Biochemist: How does a binder grip a site where leucines sit among polar and charged side chains, beside a strand whose backbone can hydrogen-bond to water instead? The target is a BolA-like protein from the Chlorella clade.

Its sequence is: MVGSSDVEERLRTELDVQDLKVQELAGCGTSFALYIVSESFAGKRLLERHKLVNLALAPLMPHIHALSIKKAKTPEEEQGAAEKQKPPSQQQAAAM

The starting minibinder, of 71 residues, is: SEPEEITIAPYRENGELKVKVTGAPAKDAIELLLLRLRIYAENQGDPKLVEQFRKAVEEQIKKLKEELAAQ

Backbone model:
């Protein structure tokens, strides 16, 4: 049976993961909610990020009932959402 | 503008396998459903389960195409 540790291992092996939460969902069989922060998402639109996650989990998919990707962000996006009111120091360096 | 939370969830209704997609525009949802079907078919060894999932995906895609046609 596939557990959250199996999902986490696949994701960390296939993607460059900076932060990961795999939450088991109650009820309908083997189901997971995923919260992923990964540099592998850089330069990719949301659709492509979802494709990457589905492909990373491909060998497990027949054993997974429901899969919900709740967050798929880069580290910069995750940090930027918390700090969008502050200028980053990189802007000062670009001005040289 | 797109939601960050796209969900594809199979479920059973009166014993029949169905699939629901939320959080994506109809065009993207169709693309994800087709990818998910290919992955399932390549990794699931039981052809009865593959056929059940294929029917569920095709039914959902038909609904999504009707949504795209209705303006």
């Amino acid at each position: 049976m596939v557990g959250s540790s199996d999902v986490e291992e696949r994701l960390r092996t296939e993607l460059d993961v900076q932060d990961l939460k795999v939450q088991e969902l109650a009820g309908c069989g083997t189901s997971f909610a995923l919260y992923i922060v990964s540099e592998s998402f850089a330069g990719k639109r949301l659709l492509e990020r979802h494709k990457l996650v589905n492909l990373a989990l491909a060998p497990l998919m027949p054993h997974i009932h429901a899969l919900s990707i709740k967050k798929a962000k880069t580290p910069e996006e995750e940090q930027g959402a918390a700090e969008k009111q502050k200028p980053p120091s990189q802007q000062q360096a670009a001005a040289m | 503008s797109e939601p960050e939370e796209i969900t594809i969830a199979p479920y059973r209704e009166n014993g029949e396998l169905k699939v629901k997609v939320t959080g994506a525009p109809a065009k993207d949802a169709i693309e994800l459903l087709l990818l998910r079907l290919r992955i399932y078919a390549e990794n699931q060894g039981d052809p009865k389960l593959v056929e059940q999932f294929r029917k569920a995906v095709e039914e959902q895609i038909k609904k999504l195409k009707e949504e795209l046609a209705a303006q």

Structural biologist: It has to repay the cost of displacing that water, through nonpolar contact and new hydrogen bonds. All the structures and outcomes we discuss are computed, and none is measured.

Biochemist: What happens with Glu5Ile and Asn43Lys together in the binder?

Structural biologist: The mutant ranks about the same, so the starting design stays. Loop position 5 touches target Lys70 either way. In the first helix, Lys43 reaches target Ala58 and Pro59 as well as Pro62, without evident benefit.

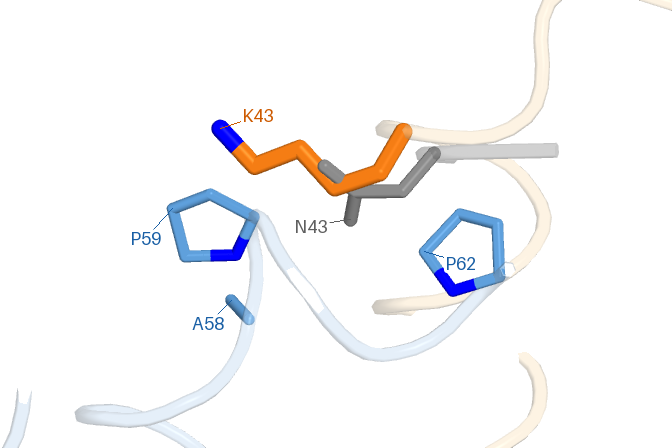
Asn43Lys beside target Ala58, Pro59 and Pro62, with the old side chain gray, the new one orange and target residues blue. Throughout, dashed lines are the polar contacts of just the one model drawn; some don't hold up in repeat predictions, and the text doesn't count them.

Biochemist: And Ile6Met, in the first strand?

Structural biologist: It ranks level and is not kept. Methionine lies against target Leu46 and His50, as isoleucine does, and adds a backbone hydrogen bond to Ile69.

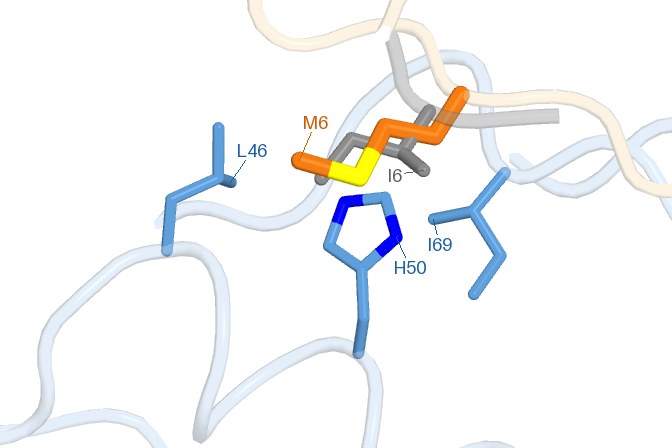
Ile6Met with target Leu46, His50 and Ile69.

Biochemist: What about Thr7Asn with Ile39Glu?

Structural biologist: That pair ranks far worse and is dropped. Strand residue Thr7 hydrogen-bonds to target Ser68, while helix residue Ile39 nestles among target Asn54, Leu55, Ala58 and Met61. The mutant cannot be placed reliably, so its contacts are unknown. Burying a charge in that largely nonpolar patch may be costly, but either substitution could be responsible.

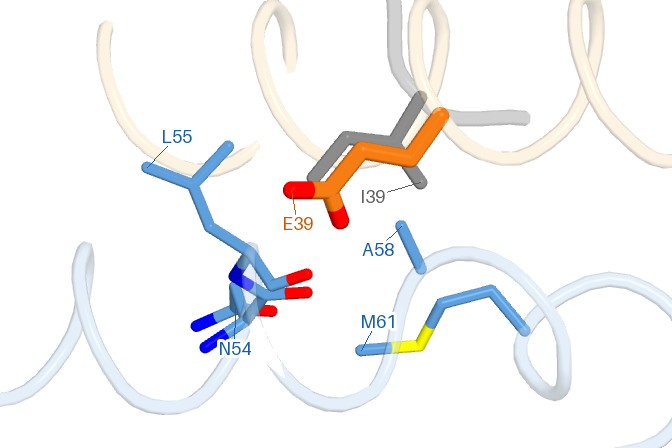
Ile39Glu with target Asn54, Leu55, Ala58 and Met61.

Biochemist: How does Ile6Gln fare?

Structural biologist: The ranking hardly moves, and isoleucine stays. Glutamine gives up target Leu46 but hydrogen-bonds to His50 and, through its backbone, to Ile69, perhaps an even trade.

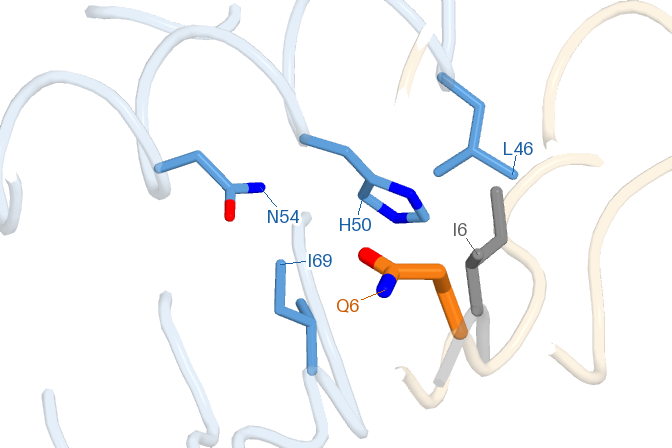
Ile6Gln with target Leu46, His50, Asn54 and Ile69.

Biochemist: And Asp28Met, in the first helix?

Structural biologist: It ranks better and becomes the best design so far. Aspartate touches only target Leu47, whereas methionine spans Leu46, Leu47 and His50. A flexible nonpolar chain probably suits those leucines better than a carboxylate does, even though binder Glu31 loses its salt bridge to target Lys51.

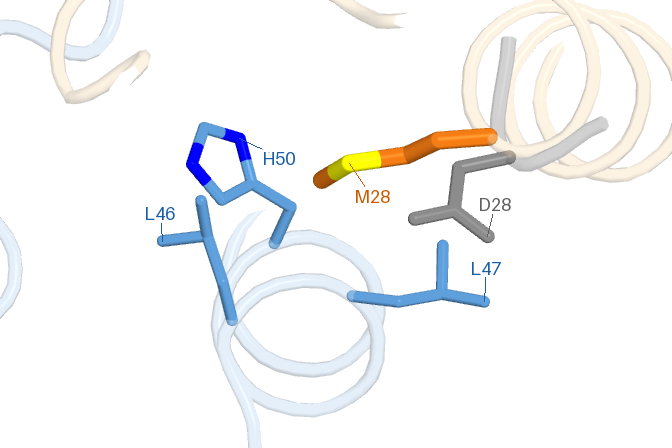
Asp28Met with target Leu46, Leu47 and His50.

Biochemist: With Met28 in place, what does Ile6Val do?

Structural biologist: It ranks about the same and is set aside. In this background both residues touch target His50 and pair with the Ile69 backbone, so the extra carbon seems dispensable. Binder Arg36 gains a hydrogen bond to the target's His65 backbone.

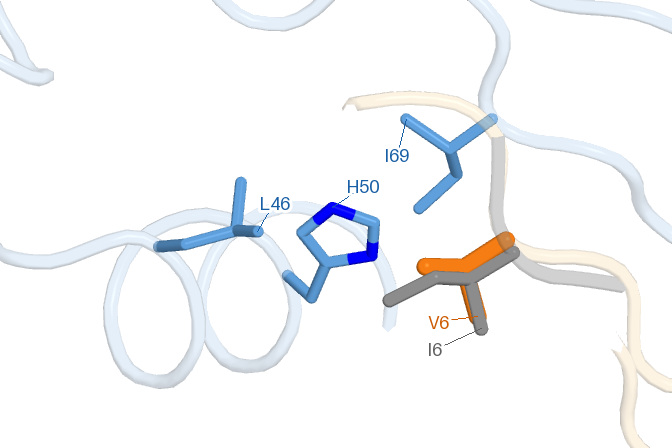
Ile6Val with target Leu46, His50 and Ile69.

Biochemist: What about Pro10Val, further along that strand?

Structural biologist: This mutant ranks better and is carried forward. Proline rests against target His65 with a backbone hydrogen bond, while valine bonds to it backbone to backbone. Valine has the amide hydrogen that proline lacks, which may improve strand pairing. Elsewhere, Glu31 regains its salt bridge and binder Asn43 reaches target Pro59.

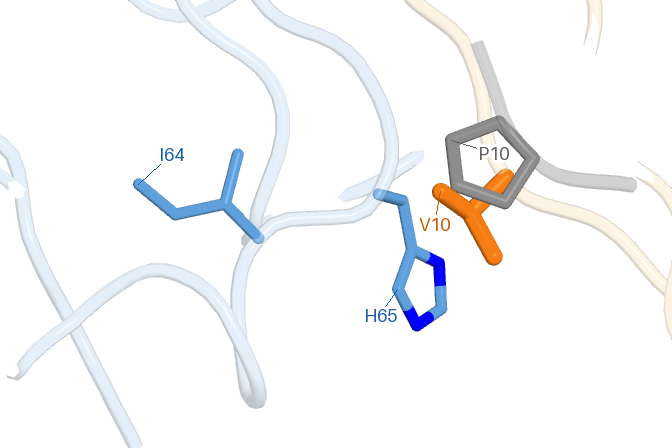
Pro10Val with target Ile64 and His65.

Biochemist: And Leu32Phe, in the first helix?

Structural biologist: It ranks far worse, so leucine stays. Leucine touches target Leu47, and phenylalanine touches His50 too, so the contacts alone don't explain the drop. The rigid ring may be too bulky there.

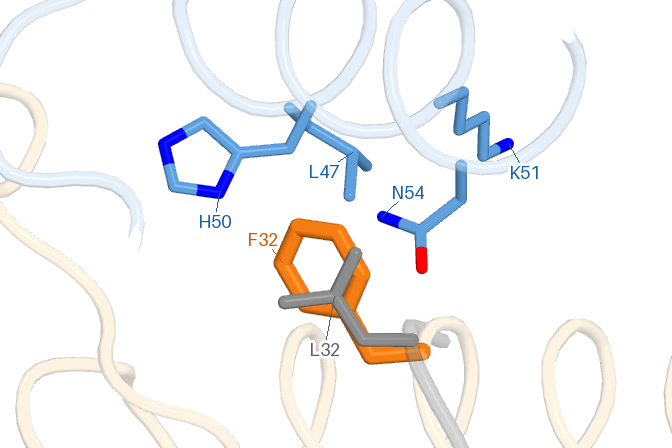
Leu32Phe with target Leu47, His50, Lys51 and Asn54.

Biochemist: How does Ile39Leu compare?

Structural biologist: The two rank alike, and isoleucine remains. Both isomers meet target Asn54, Leu55, Ala58 and Met61. Binder Asn43 adds a hydrogen bond to the Ala58 backbone, to no clear advantage.

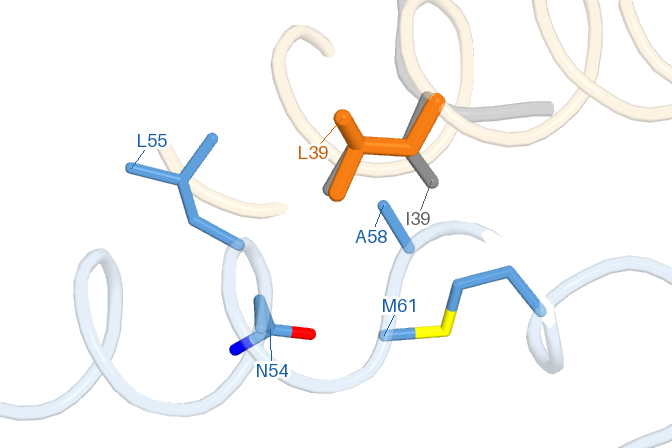
Ile39Leu with target Asn54, Leu55, Ala58 and Met61.

Biochemist: What comes of Val10Arg?

Structural biologist: It ranks better, making it the best design so far. Arginine keeps the pairing with target His65 and adds hydrogen bonds to the backbone of Met61, Pro62 and Ile64, around a helix end. Binder Arg36 also engages target Asn54, while the Glu31 salt bridge and Asn43's contact with Pro59 go. The larger side chain may fit this corner better, though new bonds need not be the cause.

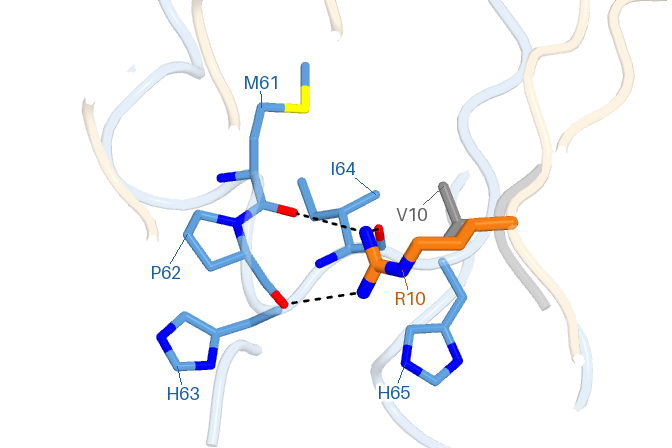
Val10Arg with target Met61, Pro62, His63, Ile64 and His65.

Biochemist: And Glu2Asn, in the N-terminal loop?

Structural biologist: The ranking is essentially unchanged, so it is not adopted. Neither residue makes lasting contact with the target.

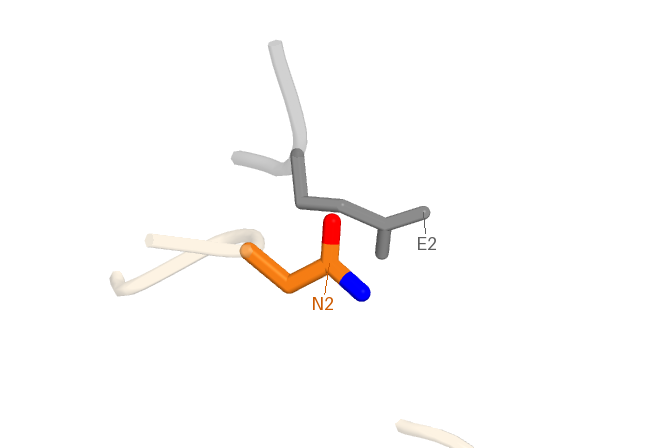
Glu2Asn, with no target residue near enough to draw.

Biochemist: What about Glu5Val?

Structural biologist: It ranks level, and glutamate stays. Here Glu5 forms a salt bridge with target Lys70, while valine merely leans on that lysine. The charge pair apparently adds little.

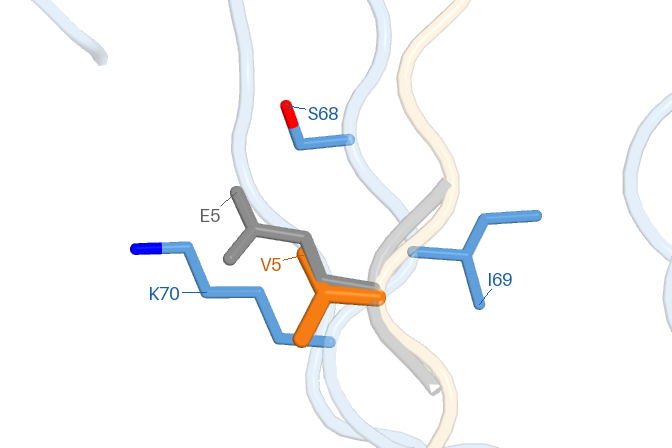
Glu5Val with target Ser68, Ile69 and Lys70.

Biochemist: How do Ile8Asn and Leu35Gln do together?

Structural biologist: They rank worse and are discarded. Strand position 8 keeps its backbone bond to target Leu67. In the helix, Leu35 touches target Lys51 and Leu55, whereas glutamine loses Leu55 and hydrogen-bonds to Asn54 and the Lys51 backbone. Bonds from binder Arg10 and Arg36 shift too. Lost nonpolar surface is a plausible cause, but the substitutions cannot be separated.

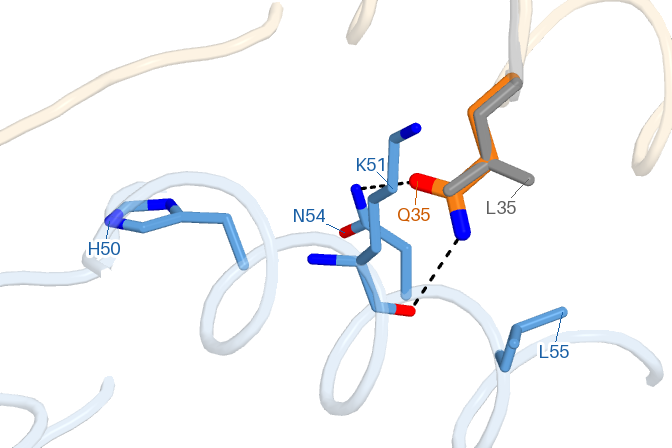
Leu35Gln with target His50, Lys51, Asn54 and Leu55.

Biochemist: And Ile39Phe?

Structural biologist: This one ranks far worse and is not kept. The ring meets the same target residues as isoleucine, but binder Leu35 loses target Leu55, and the hydrogen bonds from Arg10 to Met61 and Arg36 to Asn54 disappear. Despite gains at binder Glu31 and Asn43, the extra bulk seems to disturb the fit.

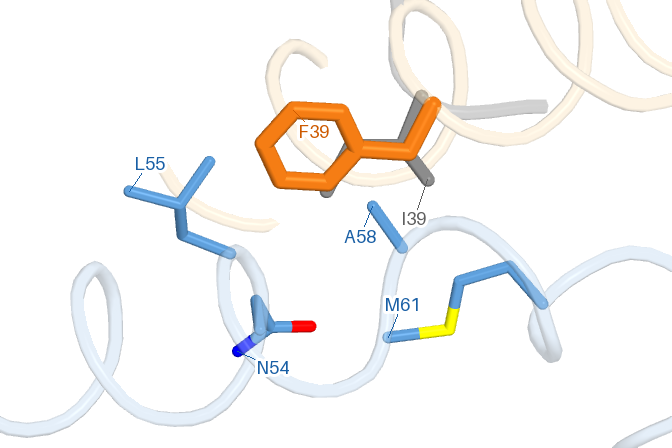
Ile39Phe with target Asn54, Leu55, Ala58 and Met61.

Biochemist: What about Pro3Gly with Ile6Val?

Structural biologist: The mutant ranks better, and both substitutions are carried forward. Pro3 has no stable target contact, but the Gly3 backbone hydrogen-bonds to target His50, and binder Glu4 now reaches Leu46. Val6 keeps isoleucine's contacts with His50 and Ile69. A more flexible loop may be the reason, since Ile6Val alone is neutral in an earlier background, but no mutant isolates Pro3Gly.

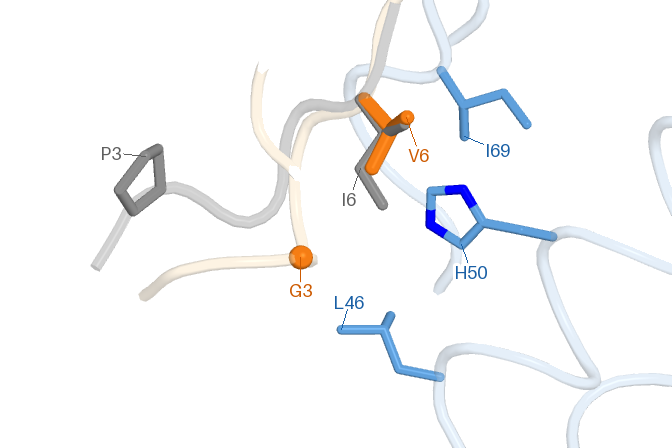
Pro3Gly and Ile6Val with target Leu46, His50 and Ile69.

Biochemist: What does Ile39Leu do in this background?

Structural biologist: Again it ranks about the same, and Ile39 stays. Leucine covers the same patch. Binder Arg10 and Asn43 gain hydrogen bonds to target His65 and Ala58 respectively, while Arg36 loses its bond to Asn54.

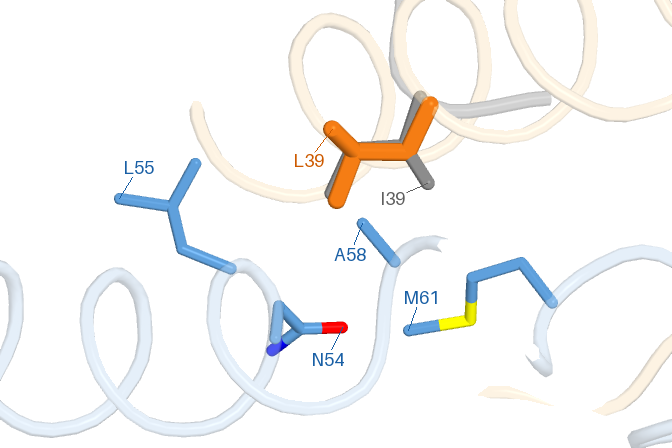
Ile39Leu with target Asn54, Leu55, Ala58 and Met61.

Biochemist: And Glu2Asp?

Structural biologist: It ranks on a par with the best design so far, which stands. Either acid only grazes target Leu46, and a salt bridge gained between binder Glu4 and target Lys73 brings no evident benefit.

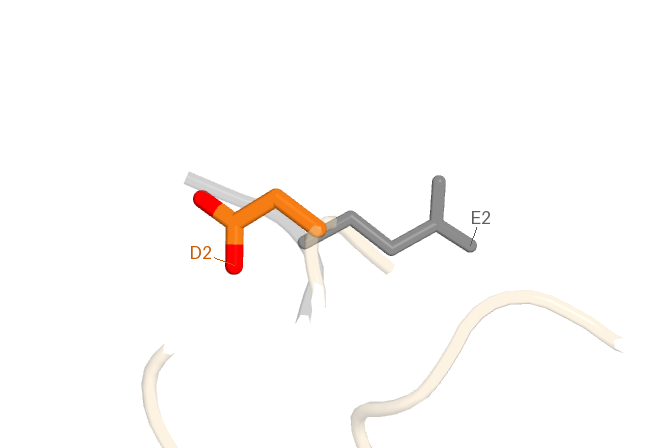
Glu2Asp, with no target residue near enough to draw.

Biochemist: How about Arg10Ile?

Structural biologist: It ranks about the same, so arginine is retained. Isoleucine keeps the backbone pairing with target His65 but loses the bonds to Met61, Pro62 and Ile64. Binder Ala9 also loses target Ala66, and Arg36 its bond to Asn54. Arginine's extra bonds therefore look dispensable, and the contacts don't fully explain its advantage over valine.

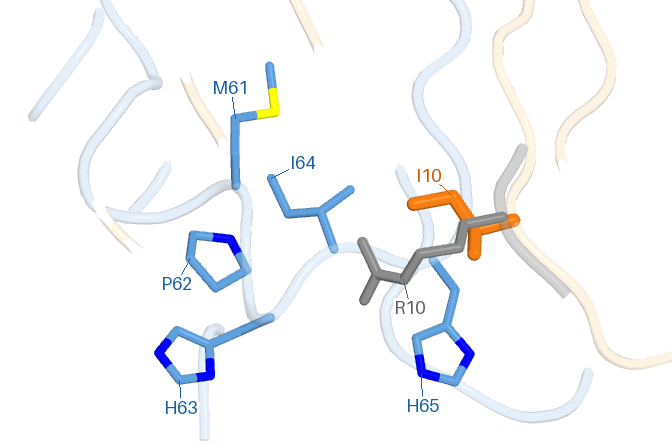
Arg10Ile with target Met61, Pro62, His63, Ile64 and His65.

Biochemist: And Leu35Pro?

Structural biologist: That ranks worse, and leucine stays. Proline loses target Leu55 and only brushes Lys51, while binder Leu32 loses contact with His50. Being short and lacking an amide hydrogen, proline probably both leaves a gap and strains the helix.

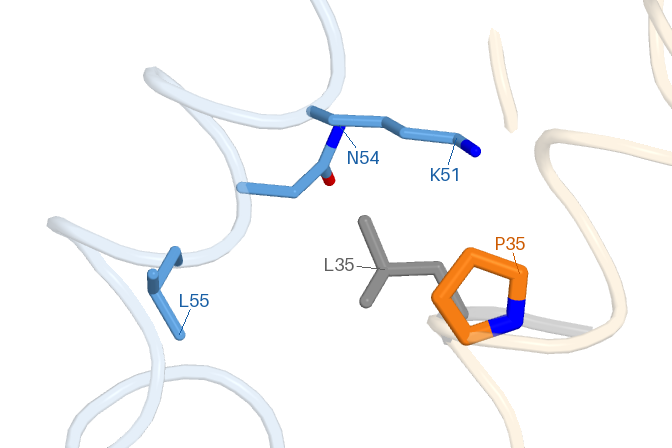
Leu35Pro with target Lys51, Asn54 and Leu55.

Biochemist: Which design comes out best overall?

Structural biologist: The one carrying Pro3Gly, Ile6Val, Pro10Arg and Asp28Met. It ranks far better than the start, and its interface is predicted with confidence.

Its sequence is: SEGEEVTIARYRENGELKVKVTGAPAKMAIELLLLRLRIYAENQGDPKLVEQFRKAVEEQIKKLKEELAAQ

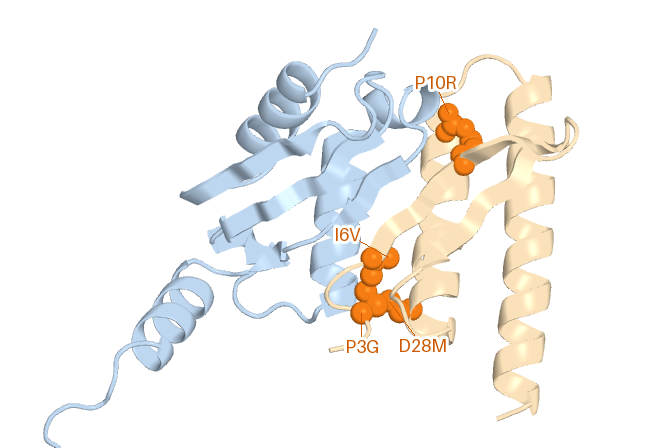
The final complex, with the target pale blue, the binder pale orange and side chains that differ from the start as orange spheres.

Biochemist: So what does this target want from a binder?

Structural biologist: The predictions favor a strand paired with the target's strand, beside a helix offering aliphatic side chains. Binder positions 6, 8 and 10 bond to the backbones of target Ile69, Leu67 and His65, and Thr7 bonds to Ser68. Position 6 is tolerant, while position 10 does best with arginine or isoleucine and less well with proline. Glycine at 3, alongside Val6, is favored in the loop near target His50.

On the helix, they favor methionine at 28 over target Leu46 and Leu47, leucine at 32 against Leu47 and His50, leucine at 35 against Lys51 and Leu55, and isoleucine or leucine at 39 by Ala58 and Met61. They argue against phenylalanine at 32 or 39 and proline at 35. Polar replacements at 8, 35 and 39 also look risky, though that evidence comes only from double mutants. The changes at loop positions 2 and 5, and the salt bridges that come and go, appear to matter little to predicted binding.